Student: The target is a tetratricopeptide repeat protein from Spirochaetota.

Target sequence: MKDIKRYKDRIIGILTSDELLEFDRDSSSIIDIGYEYVELGDYRRAFKLFSIGARLHESDPDILNGLGIALCELGRFKASRQVLEKAAALYPDDAVTLANLAGVYWEEAEFEKAIHYYARSIEMDTMIPETHFNLINVYYEIGDLFMAYIACLNLLKIYPEDEQGLELRDDILLNLGLSI

Starting minibinder: MSEEEKLEKALDSDDDDDKAVQSRREERKKVNAEAAEEIEKTGSGSALERLRIQSPNSFLSVEATKKARKKRRQ

Here is the predicted structure of the unmutated complex.
Amino acid sequence: MKDIKRYKDRIIGILTSDELLEFDRDSSSIIDIGYEYVELGDYRRAFKLFSIGARLHESDPDILNGLGIALCELGRFKASRQVLEKAAALYPDDAVTLANLAGVYWEEAEFEKAIHYYARSIEMDTMIPETHFNLINVYYEIGDLFMAYIACLNLLKIYPEDEQGLELRDDILLNLGLSI
Amino acid sequence: MSEEEKLEKALDSDDDDDKAVQSRREERKKVNAEAAEEIEKTGSGSALERLRIQSPNSFLSVEATKKARKKRRQ
């Protein structure tokens, strides 16, 4: 009985000894419950649980990623970046970590670093559509329509029939014609 | 001090850089919310506006994360 409903009303300091022992043996419950809190937008509970997880499983990439997301959503952008930088140092080829680190750099308006880490993430796993869309978004935000177009074409190499990608290609191309 | 109180205290940051980032983020959310409201009213919107509304944050979704982790075992 390790679903989010069981732990929903608990606070870190009131977890039973059996619940603490379970979390110590197996990080998967922390990860599943913590990401359920993230999906619900309960970032304070996600932060508390992932903080416990980071003490028990200090090098687990999914715990570090979850902690980084919770911190960023709670407005702690520097702390989020530091946690995700730690995860990226431990797992330099982890596409998920690289994409999330890029996301924090994007939030900090560090657009060159965001682009760098999105591109590295795609190099490690070309099959995550959200990473491609996030890179397109960053290029669009800084007004680099040409690179937004190129990033969109790279998505369409992998997913040539993706309707959102096709619409984005056409939209970007139209805007390029208007801005040249 | 209880563990909960320590964690709550760790979240109390007075970092000016964080405040500036939060302000930019709130403006972006406001712009996206106005765009979503207009699209609902008119039934029309650009592909970029639709992308931003559907994926409002900079992090991979839980679904995308789980899918990427499952593929890695292969």
């Amino acid at each position: 009985m390790k679903d989010i409903k069981r732990y929903k009303d608990r606070i870190i300091g009131i977890l039973t000894s059996d619940e603490l022992l379970e979390f110590d043996r197996d990080s998967s419950s922390i990860i599943d419950i913590g990401y359920e809190y993230v999906e619900l937008g309960d970032y304070r509970r996600a932060f508390k649980l992932f903080s416990i997880g980071a003490r028990l499983h200090e090098s687990d990439p999914d715990i570090l990623n979850g902690l980084g997301i919770a911190l960023c959503e709670l407005g702690r952008f520097k702390a989020s970046r530091q946690v995700l930088e730690k995860a990226a140092a431990l797992y330099p080829d982890d596409a998920v970590t690289l994409a999330n680190l890029a996301g924090v750099y994007w939030e900090e308006a560090e657009f060159e670093k965001a682009i760098h880490y999105y591109a590295r993430s795609i190099e490690m796993d070309t099959m995550i559509p959200e990473t491609h869309f996030n890179l397109i978004n960053v290029y669009y935000e800084i007004g680099d329509l040409f690179m937004a177009y190129i990033a969109c074409l790279n998505l369409l190499k992998i997913y040539p029939e993706d309707e959102q990608g096709l619409e984005l290609r056409d939209d970007i191309l139209l805007n390029l014609g208007l801005s040249i | 001090m209880s563990e909960e109180e320590k964690l709550e205290k760790a979240l109390d940051s007075d970092d000016d850089d964080d405040k500036a980032v939060q302000s930019r983020r709130e403006e972006r959310k406001k712009v996206n919310a106005e765009a979503a409201e207009e699209i609902e009213k008119t039934g029309s919107g650009s592909a970029l506006e639709r992308l931003r509304i559907q994926s409002p944050n900079s992090f991979l979704s839980v679904e995308a994360t789980k899918k990427a982790r499952k593929k890695r075992r292969q």

All structures and effects here are computed rather than measured, with each effect judged by how a model rates the predicted interface.

What do E3S, R25A and T65S do to the binder?

Tutor: Together they are predicted to impair binding. R25 loses its salt bridge to target E73, its hydrogen bond to the C72 backbone and its packing against F77. S3 cannot keep the salt bridge to target R55, and a new contact between S65 and target Y35 apparently does not compensate.

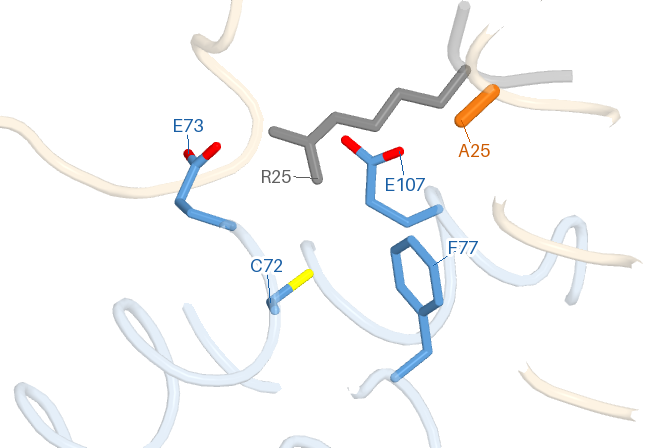
R25A beside target C72, E73, F77 and E107, with the old side chain gray, the new one orange and the target's residues blue. In every panel, a dashed line is a polar contact in that particular model; the discussion ignores those that don't recur across predictions.

Student: What about D14L with K71R?

Tutor: Predicted affinity is higher, making this mutant the current lead. Loop residue L14 rests against target R76 and A79, where aspartate had no lasting contact. In helix 4, R71 pairs with target D125 and lies against M127, which lysine only grazed. Either change could be responsible.

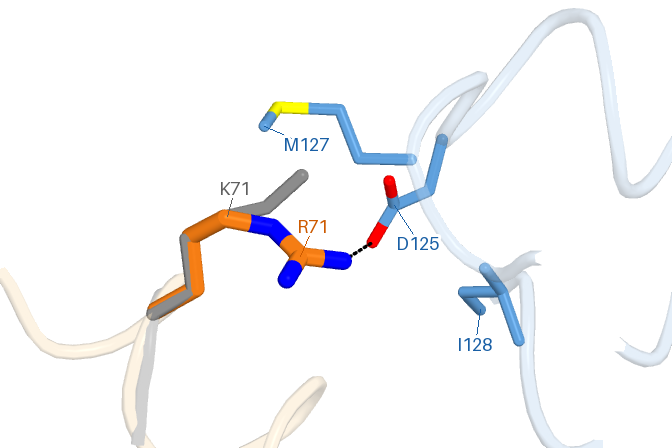
K71R with target D125, M127 and I128.

Student: And E8W with D18I?

Tutor: This mutant scores far below the current lead. W8 trades helix 1's salt bridges to target R44 and K48 for packing against F47, L74 and R76, while I18 meets target F77. Binder L11 loses contact with target L74, so the tryptophan may disturb its neighbor.

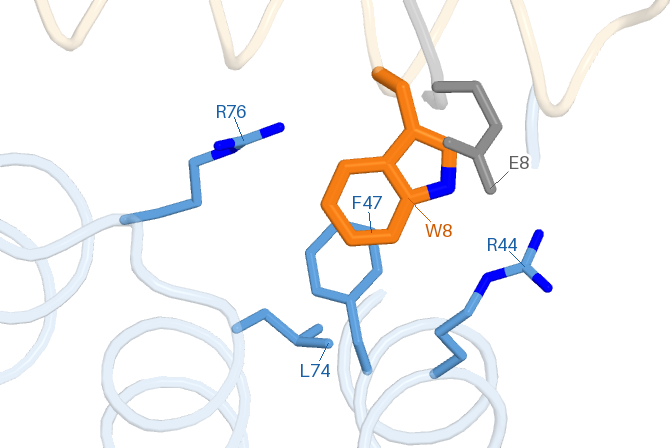
E8W with target R44, F47, L74 and R76, the old binder overlaid on the new pose.

Student: How do T65R and R71K fare?

Tutor: The mutant is predicted to bind more weakly. R65 settles against target Y35 and D62, but K71 gives up target D125 and M127. That fits a useful role for arginine at 71, without isolating it.

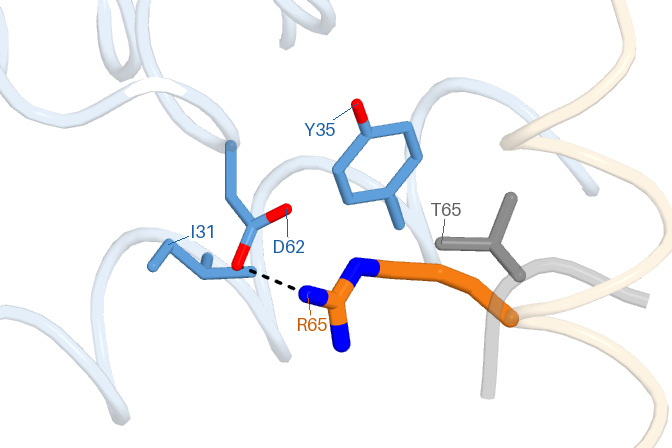
T65R with target I31, Y35 and D62, the old binder overlaid on the new pose.

Student: What happens with D18P and L60Y?

Tutor: Predicted affinity is much lower, and the binder shifts. Y60 hydrogen-bonds to target T131 but loses leucine's contact with I128 and backbone bond to N100, so it may fit this site poorly. P18, in helix 2, holds no stable contact.

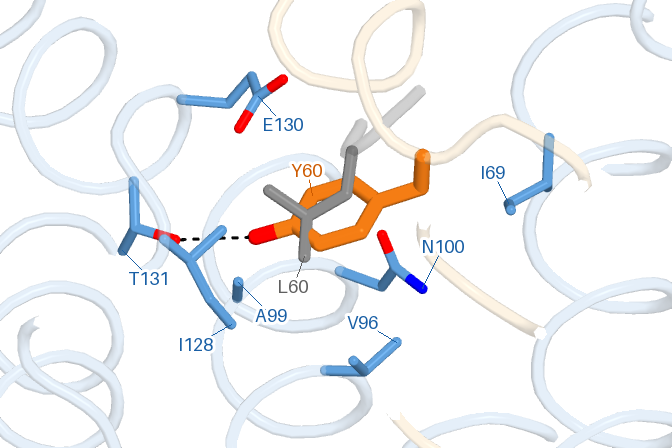
L60Y among target V96, A99, N100, I128 and T131.

Student: And R24Y with P56N?

Tutor: They are predicted to improve binding, and both enter the current lead. Y24 leans on target A109 and replaces a salt bridge to E141 with a hydrogen bond. Position 56 has no steady contact either way, though helix 3 gains contacts with target D171 and I136. The source of the gain is unclear.

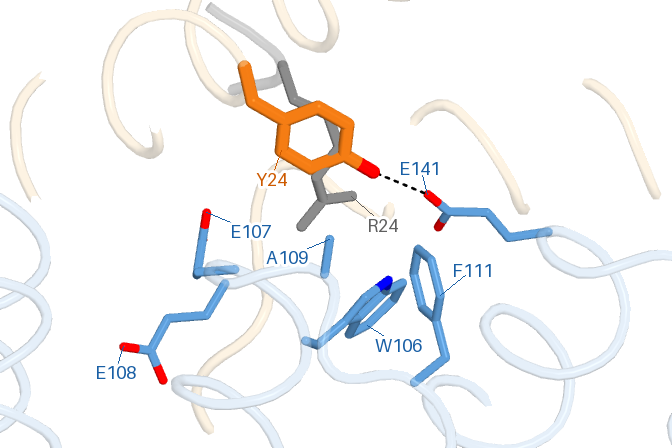
R24Y near target W106, E107, A109 and E141.

Student: What about V21I, Y24R and S58R?

Tutor: This mutant scores above the current lead and replaces it. R58 keeps serine's packing against target G103, W106 and E107, adding salt bridges to E107 and E141; a long cation plausibly suits this acidic patch. I21 touches target F77 and E108 as valine did, and the restored R24 bonds to the target's E107 backbone. Their separate contributions are unknown.

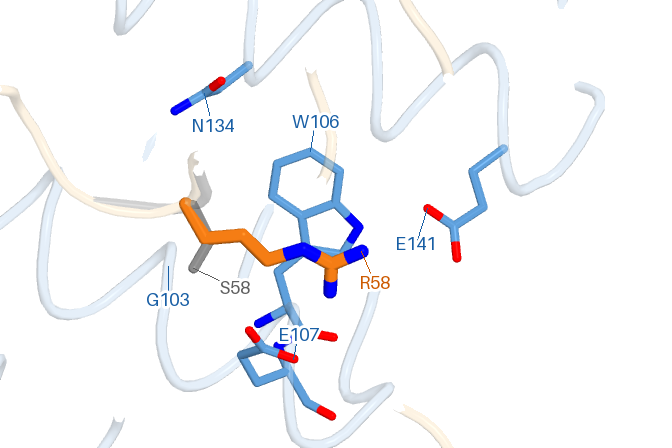
S58R with target G103, W106, E107 and E141.

Student: What do R52K and F59E do?

Tutor: They are predicted to impair binding. F59 nestles among target I69, C72, N100 and V104, whereas glutamate loses most of that packing and brings negative charge close to E73. The shorter K52 also lets go of target Y140 and E141.

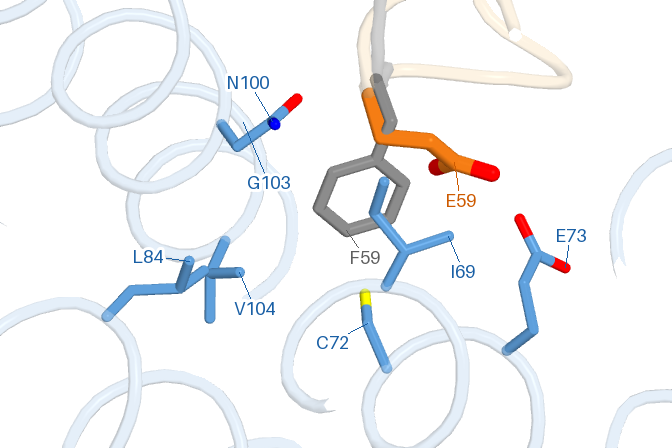
F59E among target I69, C72, E73, N100 and V104.

Student: And E4R with F59Y?

Tutor: Binding is predicted to be far weaker, with the binder repositioned. R4 pairs with target E36 instead of K48, and Y59 hydrogen-bonds to target E73 while leaving C72 and V104. The reversed charge or the added hydroxyl could drive the move.

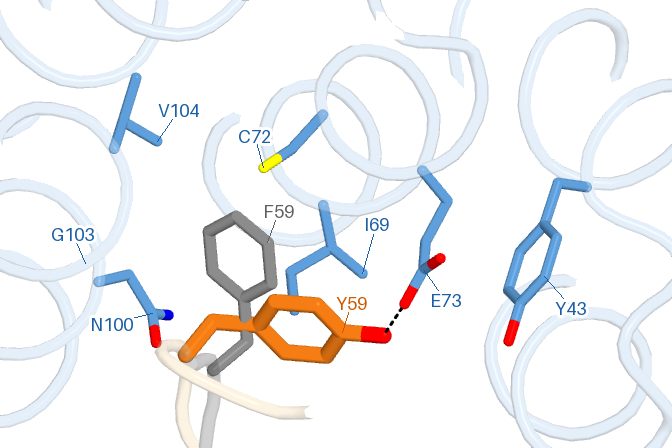
F59Y among target I69, C72, E73, N100 and V104.

Student: How about D18Q with L51F?

Tutor: The pair scores far below the current lead. Q18 keeps its hydrogen bonds to the target's F77 and K78 backbone but loses packing. In helix 3, F51 still meets target F133, I136, N137 and L168, without the backbone bond to N137. Binder E3 and E4 also lose salt bridges, but the contacts only partly explain so large a drop.

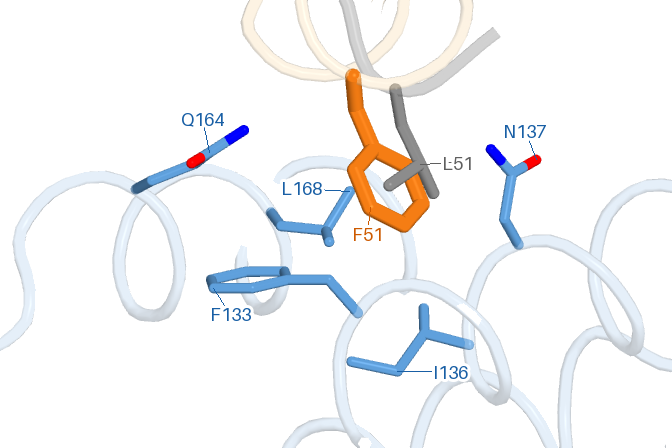
L51F against target F133, I136, N137 and L168.

Student: What comes of E8Q and L60F?

Tutor: Predicted affinity is lower. Neutral Q8 forfeits the salt bridge to target K48. F60 preserves leucine's contacts, but binder A68 and R69 part from target I128 and D94, respectively, so the larger ring may nudge helix 4.

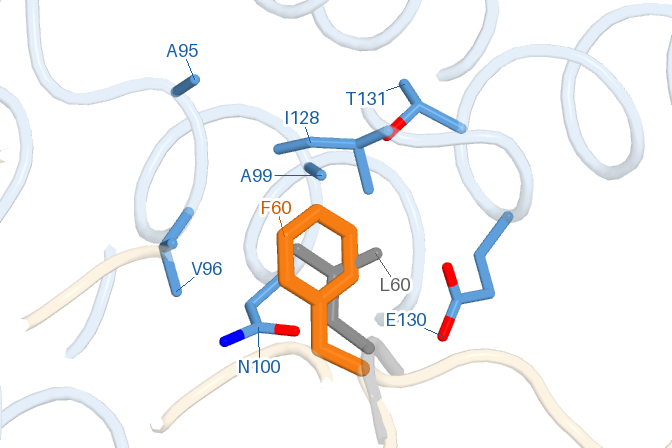
L60F among target V96, A99, N100 and I128.

Student: And L7F, A10I and R58S?

Tutor: This mutant is predicted to bind more weakly. S58 keeps a hydrogen bond to target E107 but loses the salt bridges to E107 and E141, a plausible cost. Helix 1 also changes: F7 exchanges target S51 for I52, and I10 drops a backbone bond to target R76.

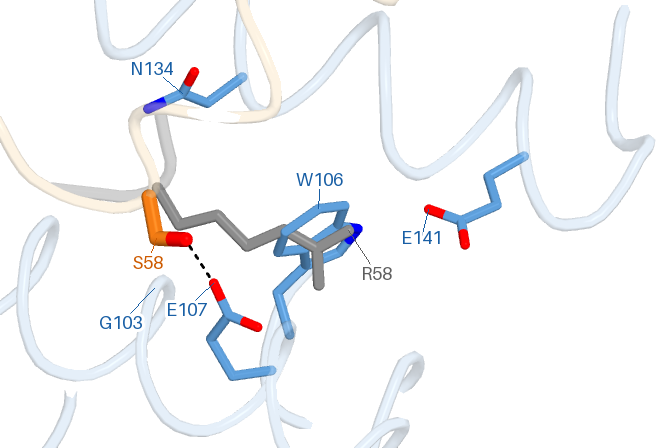
R58S with target G103, W106, E107 and E141.

Student: What about D18W, R25S and S55I?

Tutor: They are predicted to impair binding severely. W18 loses the bonds to the target's F77 and K78 backbone, and S25 loses the salt bridges to target E73 and E107. I55 adds packing against target N134 and N137, seemingly too little to offset a loosened helix 2.

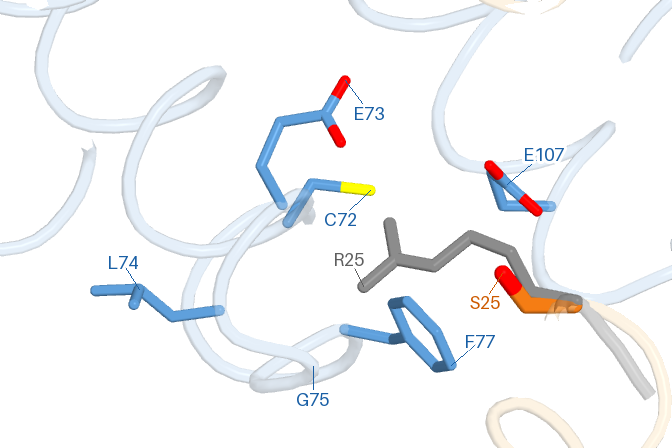
R25S beside target C72, E73, F77 and E107.

Student: How do A10I, L11E and S61N fare?

Tutor: Predicted affinity is about the same, so the current lead stays. E11 trades packing against target F47 and L74 for a salt bridge to R44, while I10 now covers target F47, perhaps compensating. N61 loses serine's hydrogen bonds to target E130.

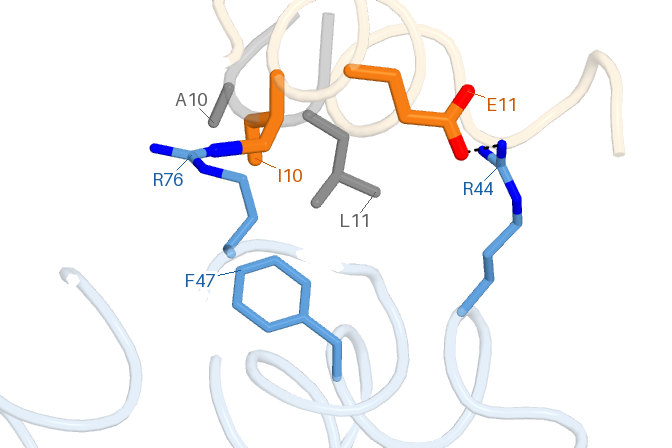
L11E and A10I with target R44, F47 and R76, the old binder overlaid on the new pose.

Student: And R50N, R58M and A64V?

Tutor: The mutant scores below the current lead. M58 retains the packing but cannot form salt bridges with target E107 and E141, again suggesting that charge matters here. V64 rests on target I128, and position 50 has no lasting contact either way.

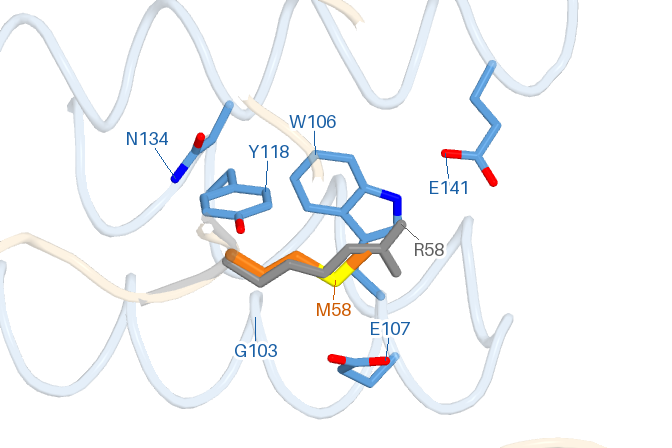
R58M with target W106, E107, Y118 and E141.

Student: What do L7W and S13A do?

Tutor: They leave predicted binding essentially unchanged and are not kept. W7 adds target I52 to leucine's partners F47, K48 and S51, while A13 loses a backbone bond to target R76. Gains and losses may cancel.

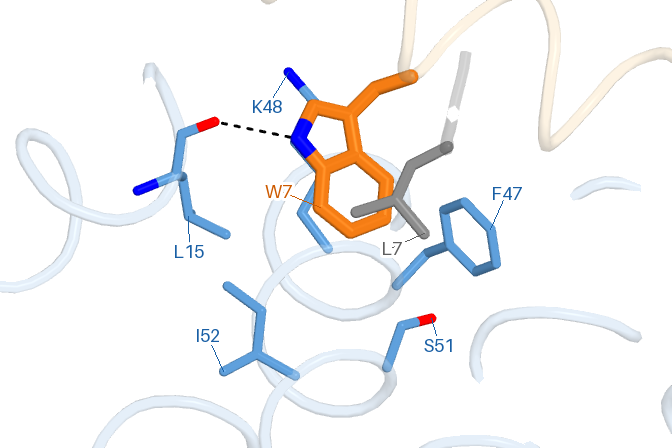
L7W against target F47, K48, S51 and I52.

Student: And E8R with R25E?

Tutor: Predicted affinity is far lower, and the binder moves. R8 leaves target K48 for E36, while E25 abandons target E73 and E107 and touches L74. Each reversal would face like charges in the old position, which probably explains the shift.

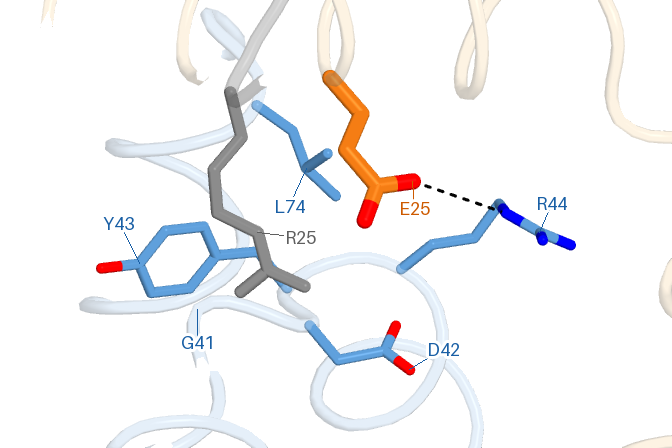
R25E with target Y43, R44 and L74, the old binder overlaid on the new pose.

Student: Which design comes out best overall?

Tutor: The one carrying D14L, V21I, P56N, S58R and K71R, which is predicted to bind far more tightly than the start, with a confidently modelled interface.

Final sequence: MSEEEKLEKALDSLDDDDKAIQSRREERKKVNAEAAEEIEKTGSGSALERLRIQSNNRFLSVEATKKARKRRRQ

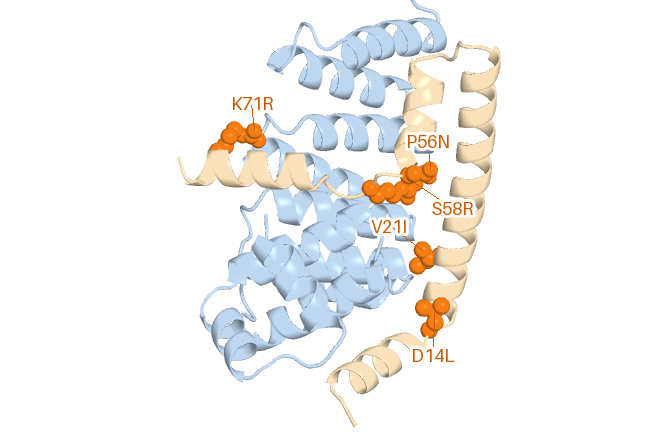
The final complex, with the target pale blue, the binder pale orange and side chains that differ from the start as orange spheres.

Student: What does this target want from a binder?

Tutor: The changes come in groups, so each position's role is inferred. The predictions favor arginines facing the target's acids: binder R25 at E73 and E107, R58 at E107 and E141, and R71 at D125. Helix 1 suits the opposite charge, with E3, E4 and E8 facing target R55 and K48, while D18 holds the target's F77 and K78 backbone.

For packing, they favor phenylalanine at binder position 59 and leucines at 51 and 60, with more latitude at 7, 10 and 11. They disfavor mutants that reverse the paired charges, shorten R25, replace D18, put polar groups at 59 or bring aromatic rings to 51 or 60.